The target, a methylated-DNA--protein-cysteine methyltransferase from Acidobacteriota: MPGVFHLIESPTGDLGAEFNLEGKLVQLIRFHGARPPLAAGPVPRSLPFLKRQLEAYFSGNLRNFNIPFEAEGTEFQRRVWKELQKIPYGQAISYLELARRLGDEHCIRAAARANGANPISILIPCHRVIGSDGSLVGYGGGLDMKEFLLRLEGVLPKAPPQPRLPLEWE

The starting design, a 76-residue minibinder: MDFDFSIFDEYGIPAEEIRKSVYDYADFKYDQQYKRVDSMGLSKEERNRLHDIIDREYIEFIREFFKQYDERFGPQ

The two are predicted to dock like this:
Amino acid sequence: MPGVFHLIESPTGDLGAEFNLEGKLVQLIRFHGARPPLAAGPVPRSLPFLKRQLEAYFSGNLRNFNIPFEAEGTEFQRRVWKELQKIPYGQAISYLELARRLGDEHCIRAAARANGANPISILIPCHRVIGSDGSLVGYGGGLDMKEFLLRLEGVLPKAPPQPRLPLEWE
Amino acid sequence: MDFDFSIFDEYGIPAEEIRKSVYDYADFKYDQQYKRVDSMGLSKEERNRLHDIIDREYIEFIREFFKQYDERFGPQ
């Protein structure tokens, strides 16, 4: 139901899932403060599948989701989110590279804002875009969650012995 | 729109600081437009239509600035 969230526990804290009237996932977000109204009533048909896939993902046993979703946003936001979905599990790109894939490196900050406005965390992998120096910026679910997901997927090294150098193509 | 670059020559501003300043200015200018649209109580479709216009204007502003900058000073 629109505007109503279903609670999903995760290692990164509680997540809220919202479905539209057609049963597609339209939001998957982390709660940081006061929770919006939680669902009472019929469980959406996709919710049990989403919960199982998230459990498998957090256990390291799933790399690709197949939950129907519909991310509403501006045309530019949807273009950004479509490019994000092309970034494979276990890989990351810079915001500059994301802008280049969108066809205009000058849109780098607009792309970063669209990345941070992603309504469907994890399934649209906005956590896989990082600063060219390796910094974790522009994540709507919080930087601790972004770091957790990147370590889960094997993108972040354990503990580097030296400070990292900036990426060369920024 | 034609940009006036004489201030950057007069003060000797490094190109990196020019990039940051232009993005910071555009971010501030267009954020006010997003906020104004958000305050209008529009439907999601109408809000998204106006946000689409602002998205395009922001990107064109940045692209046009650097197009003219590069024509004057050469690519960086």

The site spans two stretches of the target. One runs from acidic E72 through G73, T74 and E75 to aromatic F76 and Q77. The other includes D104, H106, C107, A110 and the positively charged R109 and R113. Residues named here from 72 upward are the target's; lower numbers are the binder's.

At the start, the binder's second helix offers D24 and D27 to the arginines, while its third helix stretches across the site from G73 to H106. All structures and binding effects are computed rather than measured, and may be mistaken.

What do I13M, D27N and N48I do to the starting design?

They are predicted to stabilize the complex, and this mutant becomes the working design. On the third helix, N48 meets only G73, whereas nonpolar I48 lies against E72, G73 and T74. Neutral N27 still touches R109, but the salt bridges from D24 and D27 give way to bridges from D31 to both arginines, and Y34 settles against R113. M13 is in a loop off the interface. No single substitution can take the credit.

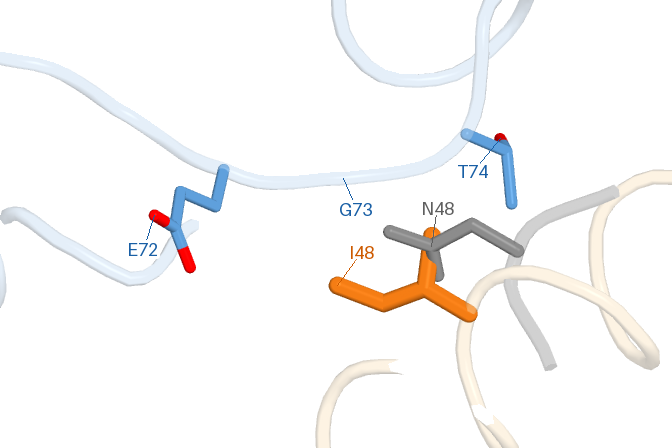
N48I beside target E72, G73 and T74, with the old side chain gray, the new one orange and the target's residues blue. Dashes in these pictures mark polar contacts in a single prediction; the text counts only contacts that most of the models share.

What follows from D31P, H51N and F66A?

The mutant is predicted to bind far more weakly. P31 loses the salt bridges to R109 and R113, while N51 still grazes T74 and A66 still touches H106. Proline is the likeliest cause, since it removes the charge and tends to distort a helix.

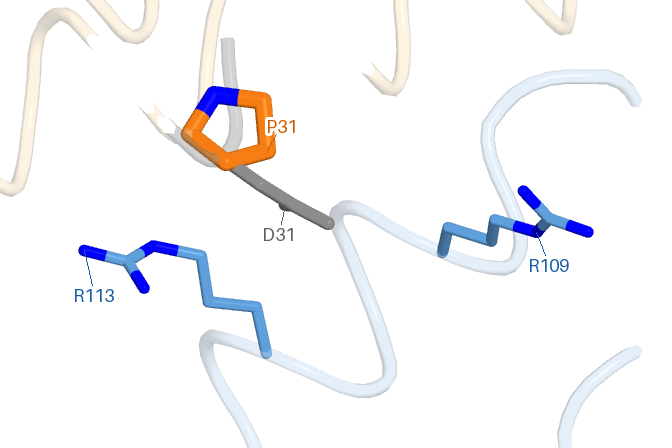
D31P beside target R109 and R113.

How does the working design respond to Y23N, D31E, Y34Q and F66L?

Predicted binding is much weaker. The mutant cannot be placed reliably on the target, so only the old contacts offer clues. E31 keeps its charge, but three aromatic residues go: Y23, which hydrogen-bonds to the H106 backbone, Y34 against R113, and F66 against H106. Their smaller replacements may not reach.

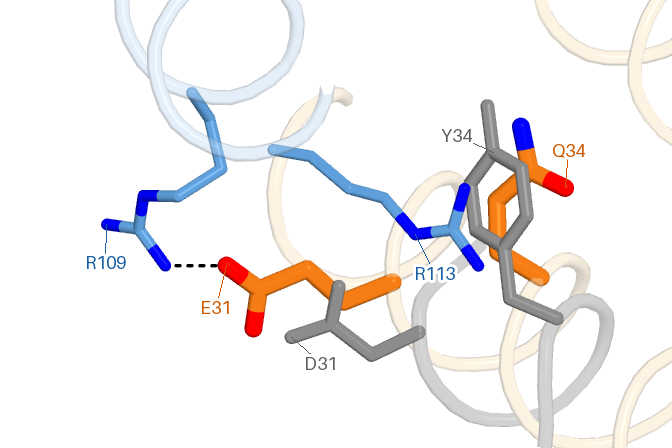
D31E and Y34Q with target R109 and R113.

What about Y34Q, I48V, Y58F and F66N?

These are predicted to destabilize the complex greatly, leaving its geometry uncertain. V48 shortens the side chain beside G73, and F58 removes a hydroxyl from the ring against A110. Losing the rings at 34 and 66 is chemically more drastic and may matter more.

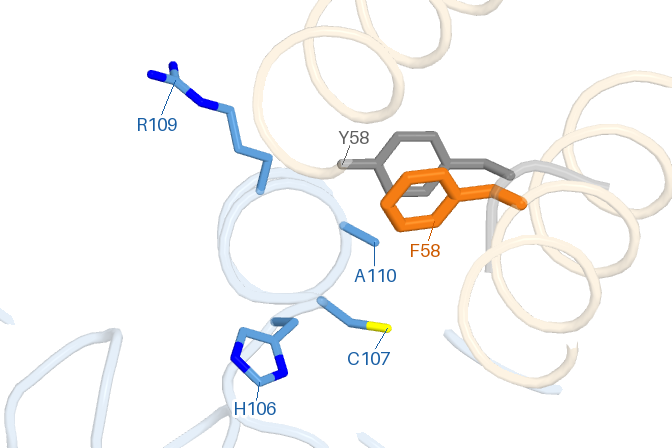
Y58F with target H106, C107, R109 and A110.

How does a mutant with N27R, D55G and R63Y fare?

It is predicted to bind far more weakly, with no dependable arrangement. R27 would put a positive charge beside R109, and Y63 cannot keep R63's salt bridge to D104. Glycine, a poor helix former, removes the D55 side chain that hydrogen-bonds to T74 and rests against F76. Any of these could contribute.

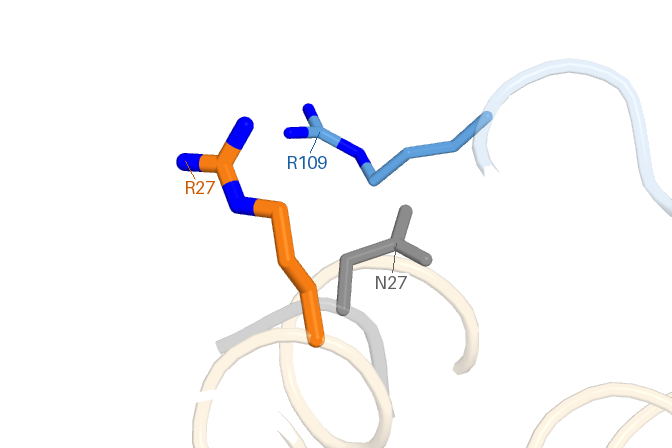
N27R laid onto the working design's pose, beside target R109.

What is the effect of pairing Y34E with D55S?

The pair is predicted to destabilize the complex severely. The new contacts are uncertain, but serine may be too short to replace D55 at T74 and F76. Glutamate at 34 could in principle attract R113, yet it gives up the broad ring that lies against that arginine.

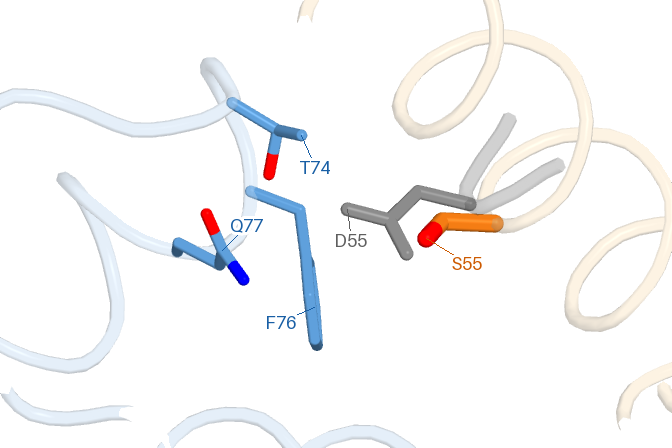
D55S with target T74, F76 and Q77.

What happens with D31T, I59L and I62R?

Binding is predicted to be far weaker, and no trustworthy placement emerges. Neutral threonine cannot form D31's salt bridges, and R62 puts a long, charged chain where isoleucine meets H106 and C107. L59, at the position facing F76, is the mildest change chemically.

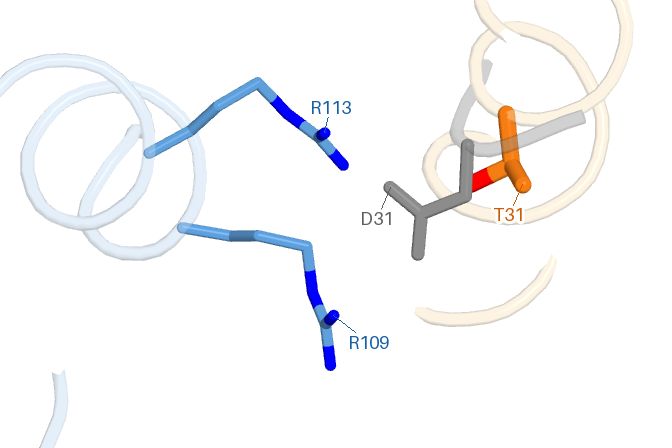
D31T overlaid on the working design's pose, with target R109 and R113.

How do F8S, D31R and E46D affect binding?

The mutant is predicted to bind much more weakly, in an unresolved orientation. Reversing the charge at 31 plausibly turns attraction to R109 and R113 into repulsion. Neither F8 nor E46 has a lasting target contact, though losing F8 could disturb the binder's own fold.

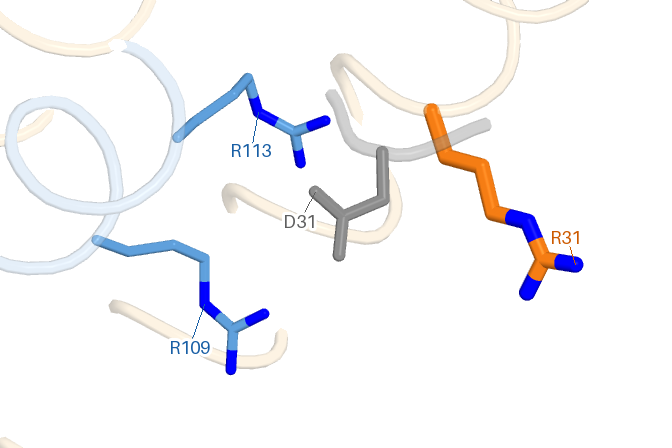
D31R placed on the working design's pose, near target R109 and R113.

Where do N27V, I48N, D55T and I62H lead?

They lead to a large predicted destabilization, with no reliable structure. All four alter contact residues. Polar side chains replace the isoleucines facing G73 and H106, while valine beside R109 and threonine beside T74 branch close to the backbone, which may suit these helical positions poorly.

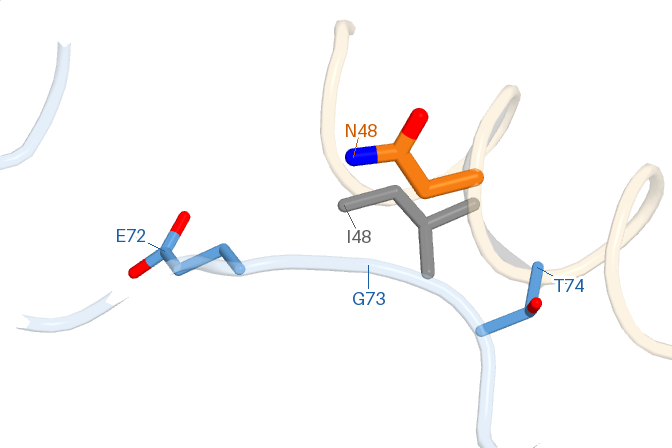
I48N laid onto the working design's pose, with target E72, G73 and T74.

What comes of Y34E, Y58W, I59M and F66T?

The complex is predicted to be far less stable, and its contacts cannot be assigned. The rings against R113 and H106 are again removed. Bulky tryptophan may also crowd A110, and flexible methionine may fit less snugly against F76.

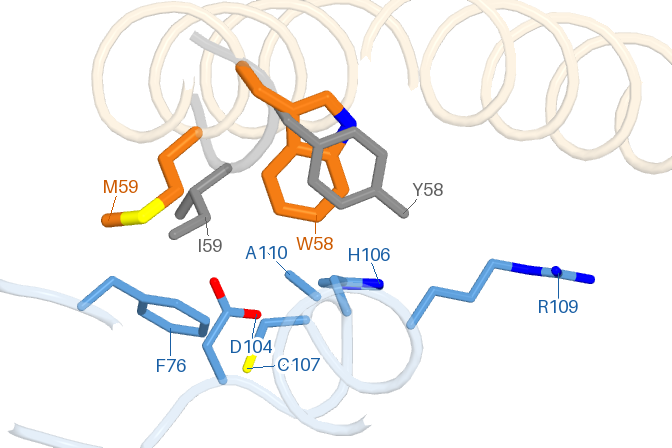
I59M and Y58W near target F76, H106, C107 and A110.

And if the substitutions are Y11L, I48N, I54V and I59L?

This mutant is predicted to bind far more weakly, without a settled position on the target. Residues 11 and 54 have no persistent target contacts in the working design, and L59 stays hydrophobic. Losing I48's fit along E72 to T74 is a plausible cause, though changes within the binder could also contribute.

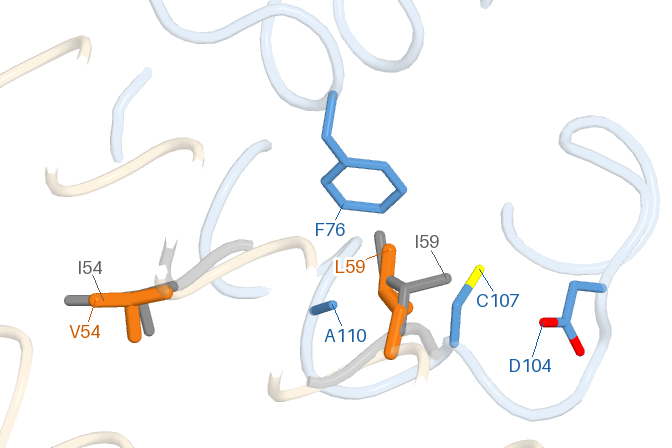
I59L and I54V with target F76, D104, C107 and A110.

What do H51N and I59L do on their own?

They are predicted to stabilize the complex, and both enter the working design. N51 brushes T74 as histidine does. L59 keeps F76 but leaves C107, as does I62, and R63 loses its bridge to D104. These contacts do not explain the gain. The result does suggest that earlier mutants carrying either substitution suffer from their other changes.

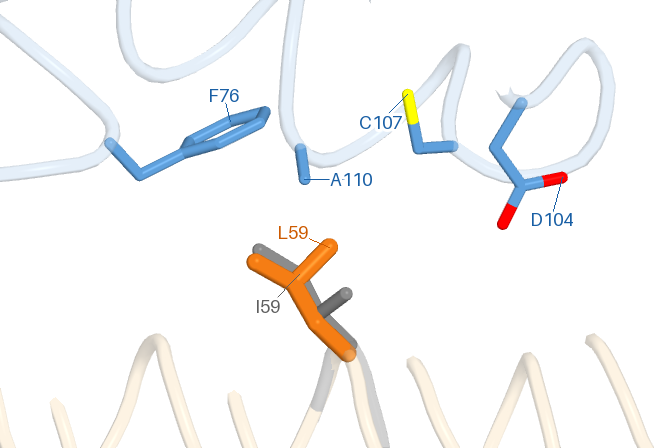
I59L with target F76, D104, C107 and A110.

How does this working design take Y34F, I48D, R56E and E57R?

Predicted binding weakens sharply, and the placement becomes unreliable. D48 would put a negative charge near E72 in place of a nonpolar contact, a likely penalty. F34 keeps the ring facing R113 but lacks its hydroxyl, while the charge reversals at 56 and 57 remove no steady target contact.

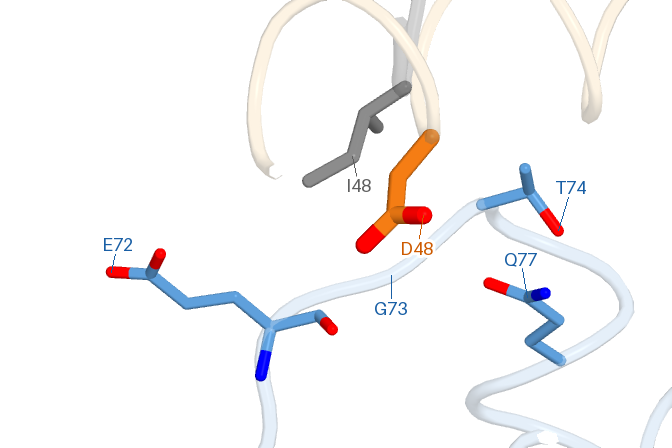
I48D overlaid on the working design's pose, with target E72, G73, T74 and Q77.

What results from Y11K, R36A, R56K and R63K?

The mutant is predicted to bind more tightly and becomes the working design. None of the four old side chains holds the target steadily. Now K56, on the third helix, forms a salt bridge with E75, and K63 just reaches D104; K11 and A36 stay off the interface. The new charge pair may explain the gain, but it is not tested alone.

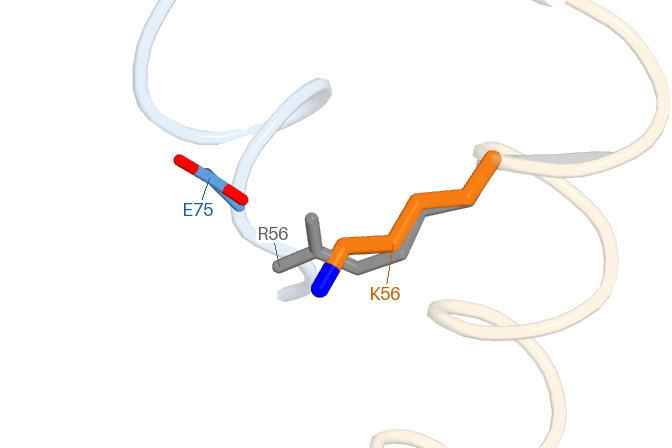
R56K beside target E75.

What if N27Q, Y34D, N51Y and F66S are introduced?

They are predicted to destabilize the complex heavily, leaving no credible arrangement. Small polar residues replace the rings against R113 and H106, probably sacrificing contact area. Q27 adds length beside R109, and Y51 adds bulk near T74.

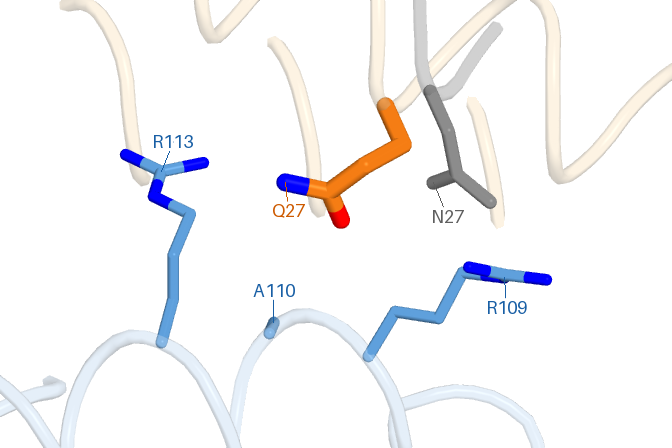
N27Q with target R109, A110 and R113.

How does a mutant with A26R, K67R and Y69S compare?

Its predicted binding is essentially unchanged, so the working design stays. None of these positions engages the target before or after. Nearby, Y23 trades its hydrogen bond to the H106 backbone for contact with R109, and N27 gains a hydrogen bond to R109. These shifts may cancel out.

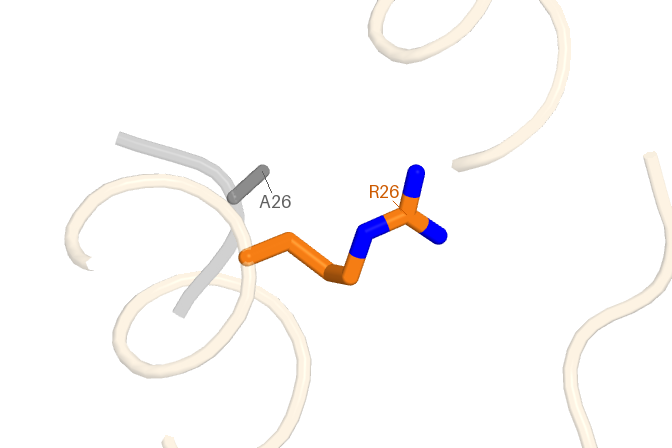
A26R, with no target residue close enough to draw.

What do D2E, D9E, Q33A and I54A change?

The mutant is predicted to bind more tightly and replaces the working design. None of the four makes steady target contact in either form, but Y30 on the second helix now rests against A110 and R113. Alanine favors helices and might let these two settle differently, though any such indirect effect is an inference.

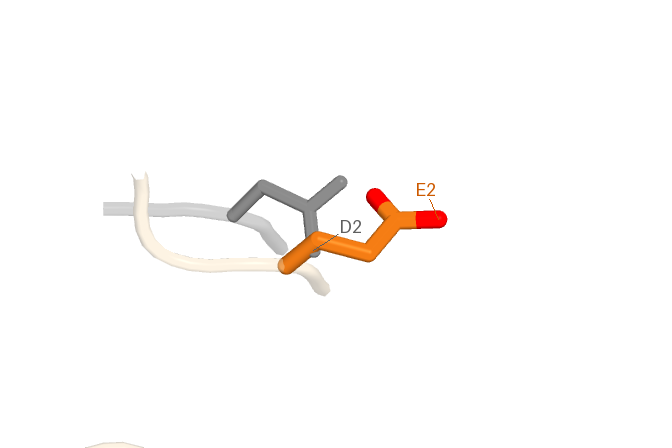
D2E, with no target residue near enough to show.

What is the outcome of K44M, D55T and Y58F?

Predicted binding is far weaker, with an uncertain structure. Methionine cannot keep K44's salt bridge to E72, threonine may not reproduce D55's hydrogen bond to T74, and the ring against A110 loses its hydroxyl. Their separate costs are unknown.

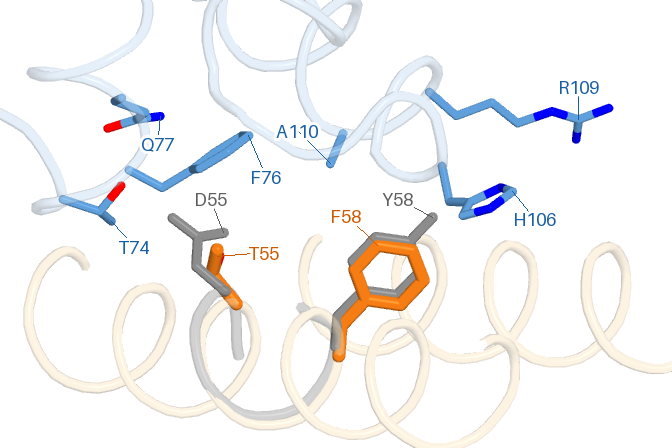
D55T and Y58F near target T74, F76, H106 and A110.

The best design overall is predicted to bind far more tightly than the start. It carries D2E, D9E, Y11K, I13M, D27N, Q33A, R36A, N48I, H51N, I54A, R56K, I59L and R63K.

Its sequence: MEFDFSIFEEKGMPAEEIRKSVYDYANFKYDQAYKAVDSMGLSKEERIRLNDIADKEYLEFIKEFFKQYDERFGPQ

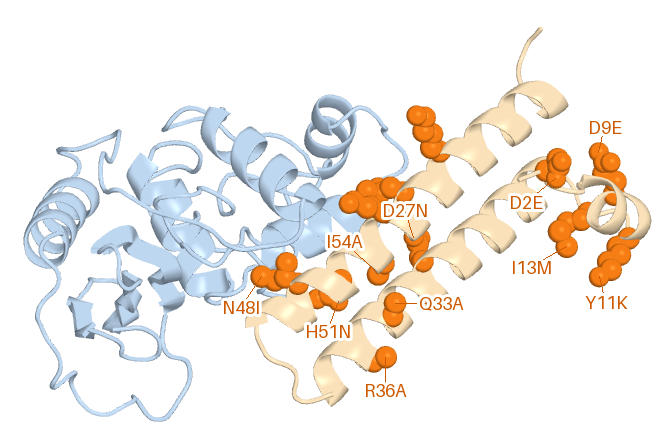
The whole final complex, with the target pale blue, the binder pale orange and side chains that differ from the start as orange spheres.

On the binder's second helix, the predictions favor aspartate at 31 to pair with the target's R109 and R113, tyrosines at 30 and 34 against R113, N27 beside R109, and Y23 bonded to the H106 backbone. On the third, they favor lysines at 44 and 56 opposite E72 and E75, isoleucine at 48 over G73, and aspartates at 52 and 55 for hydrogen bonds to the E75 backbone and T74. Hydrophobic or aromatic residues complete the surface: Y58 on A110, L59 on F76, and I62 and F66 on H106.

The predictions disfavor replacing D31, Y34, D55 or F66, and making 48 or 62 polar. Every mutant that does so is predicted to bind far more weakly, though each carries other substitutions too, so the pattern is firmer than the case for any one residue.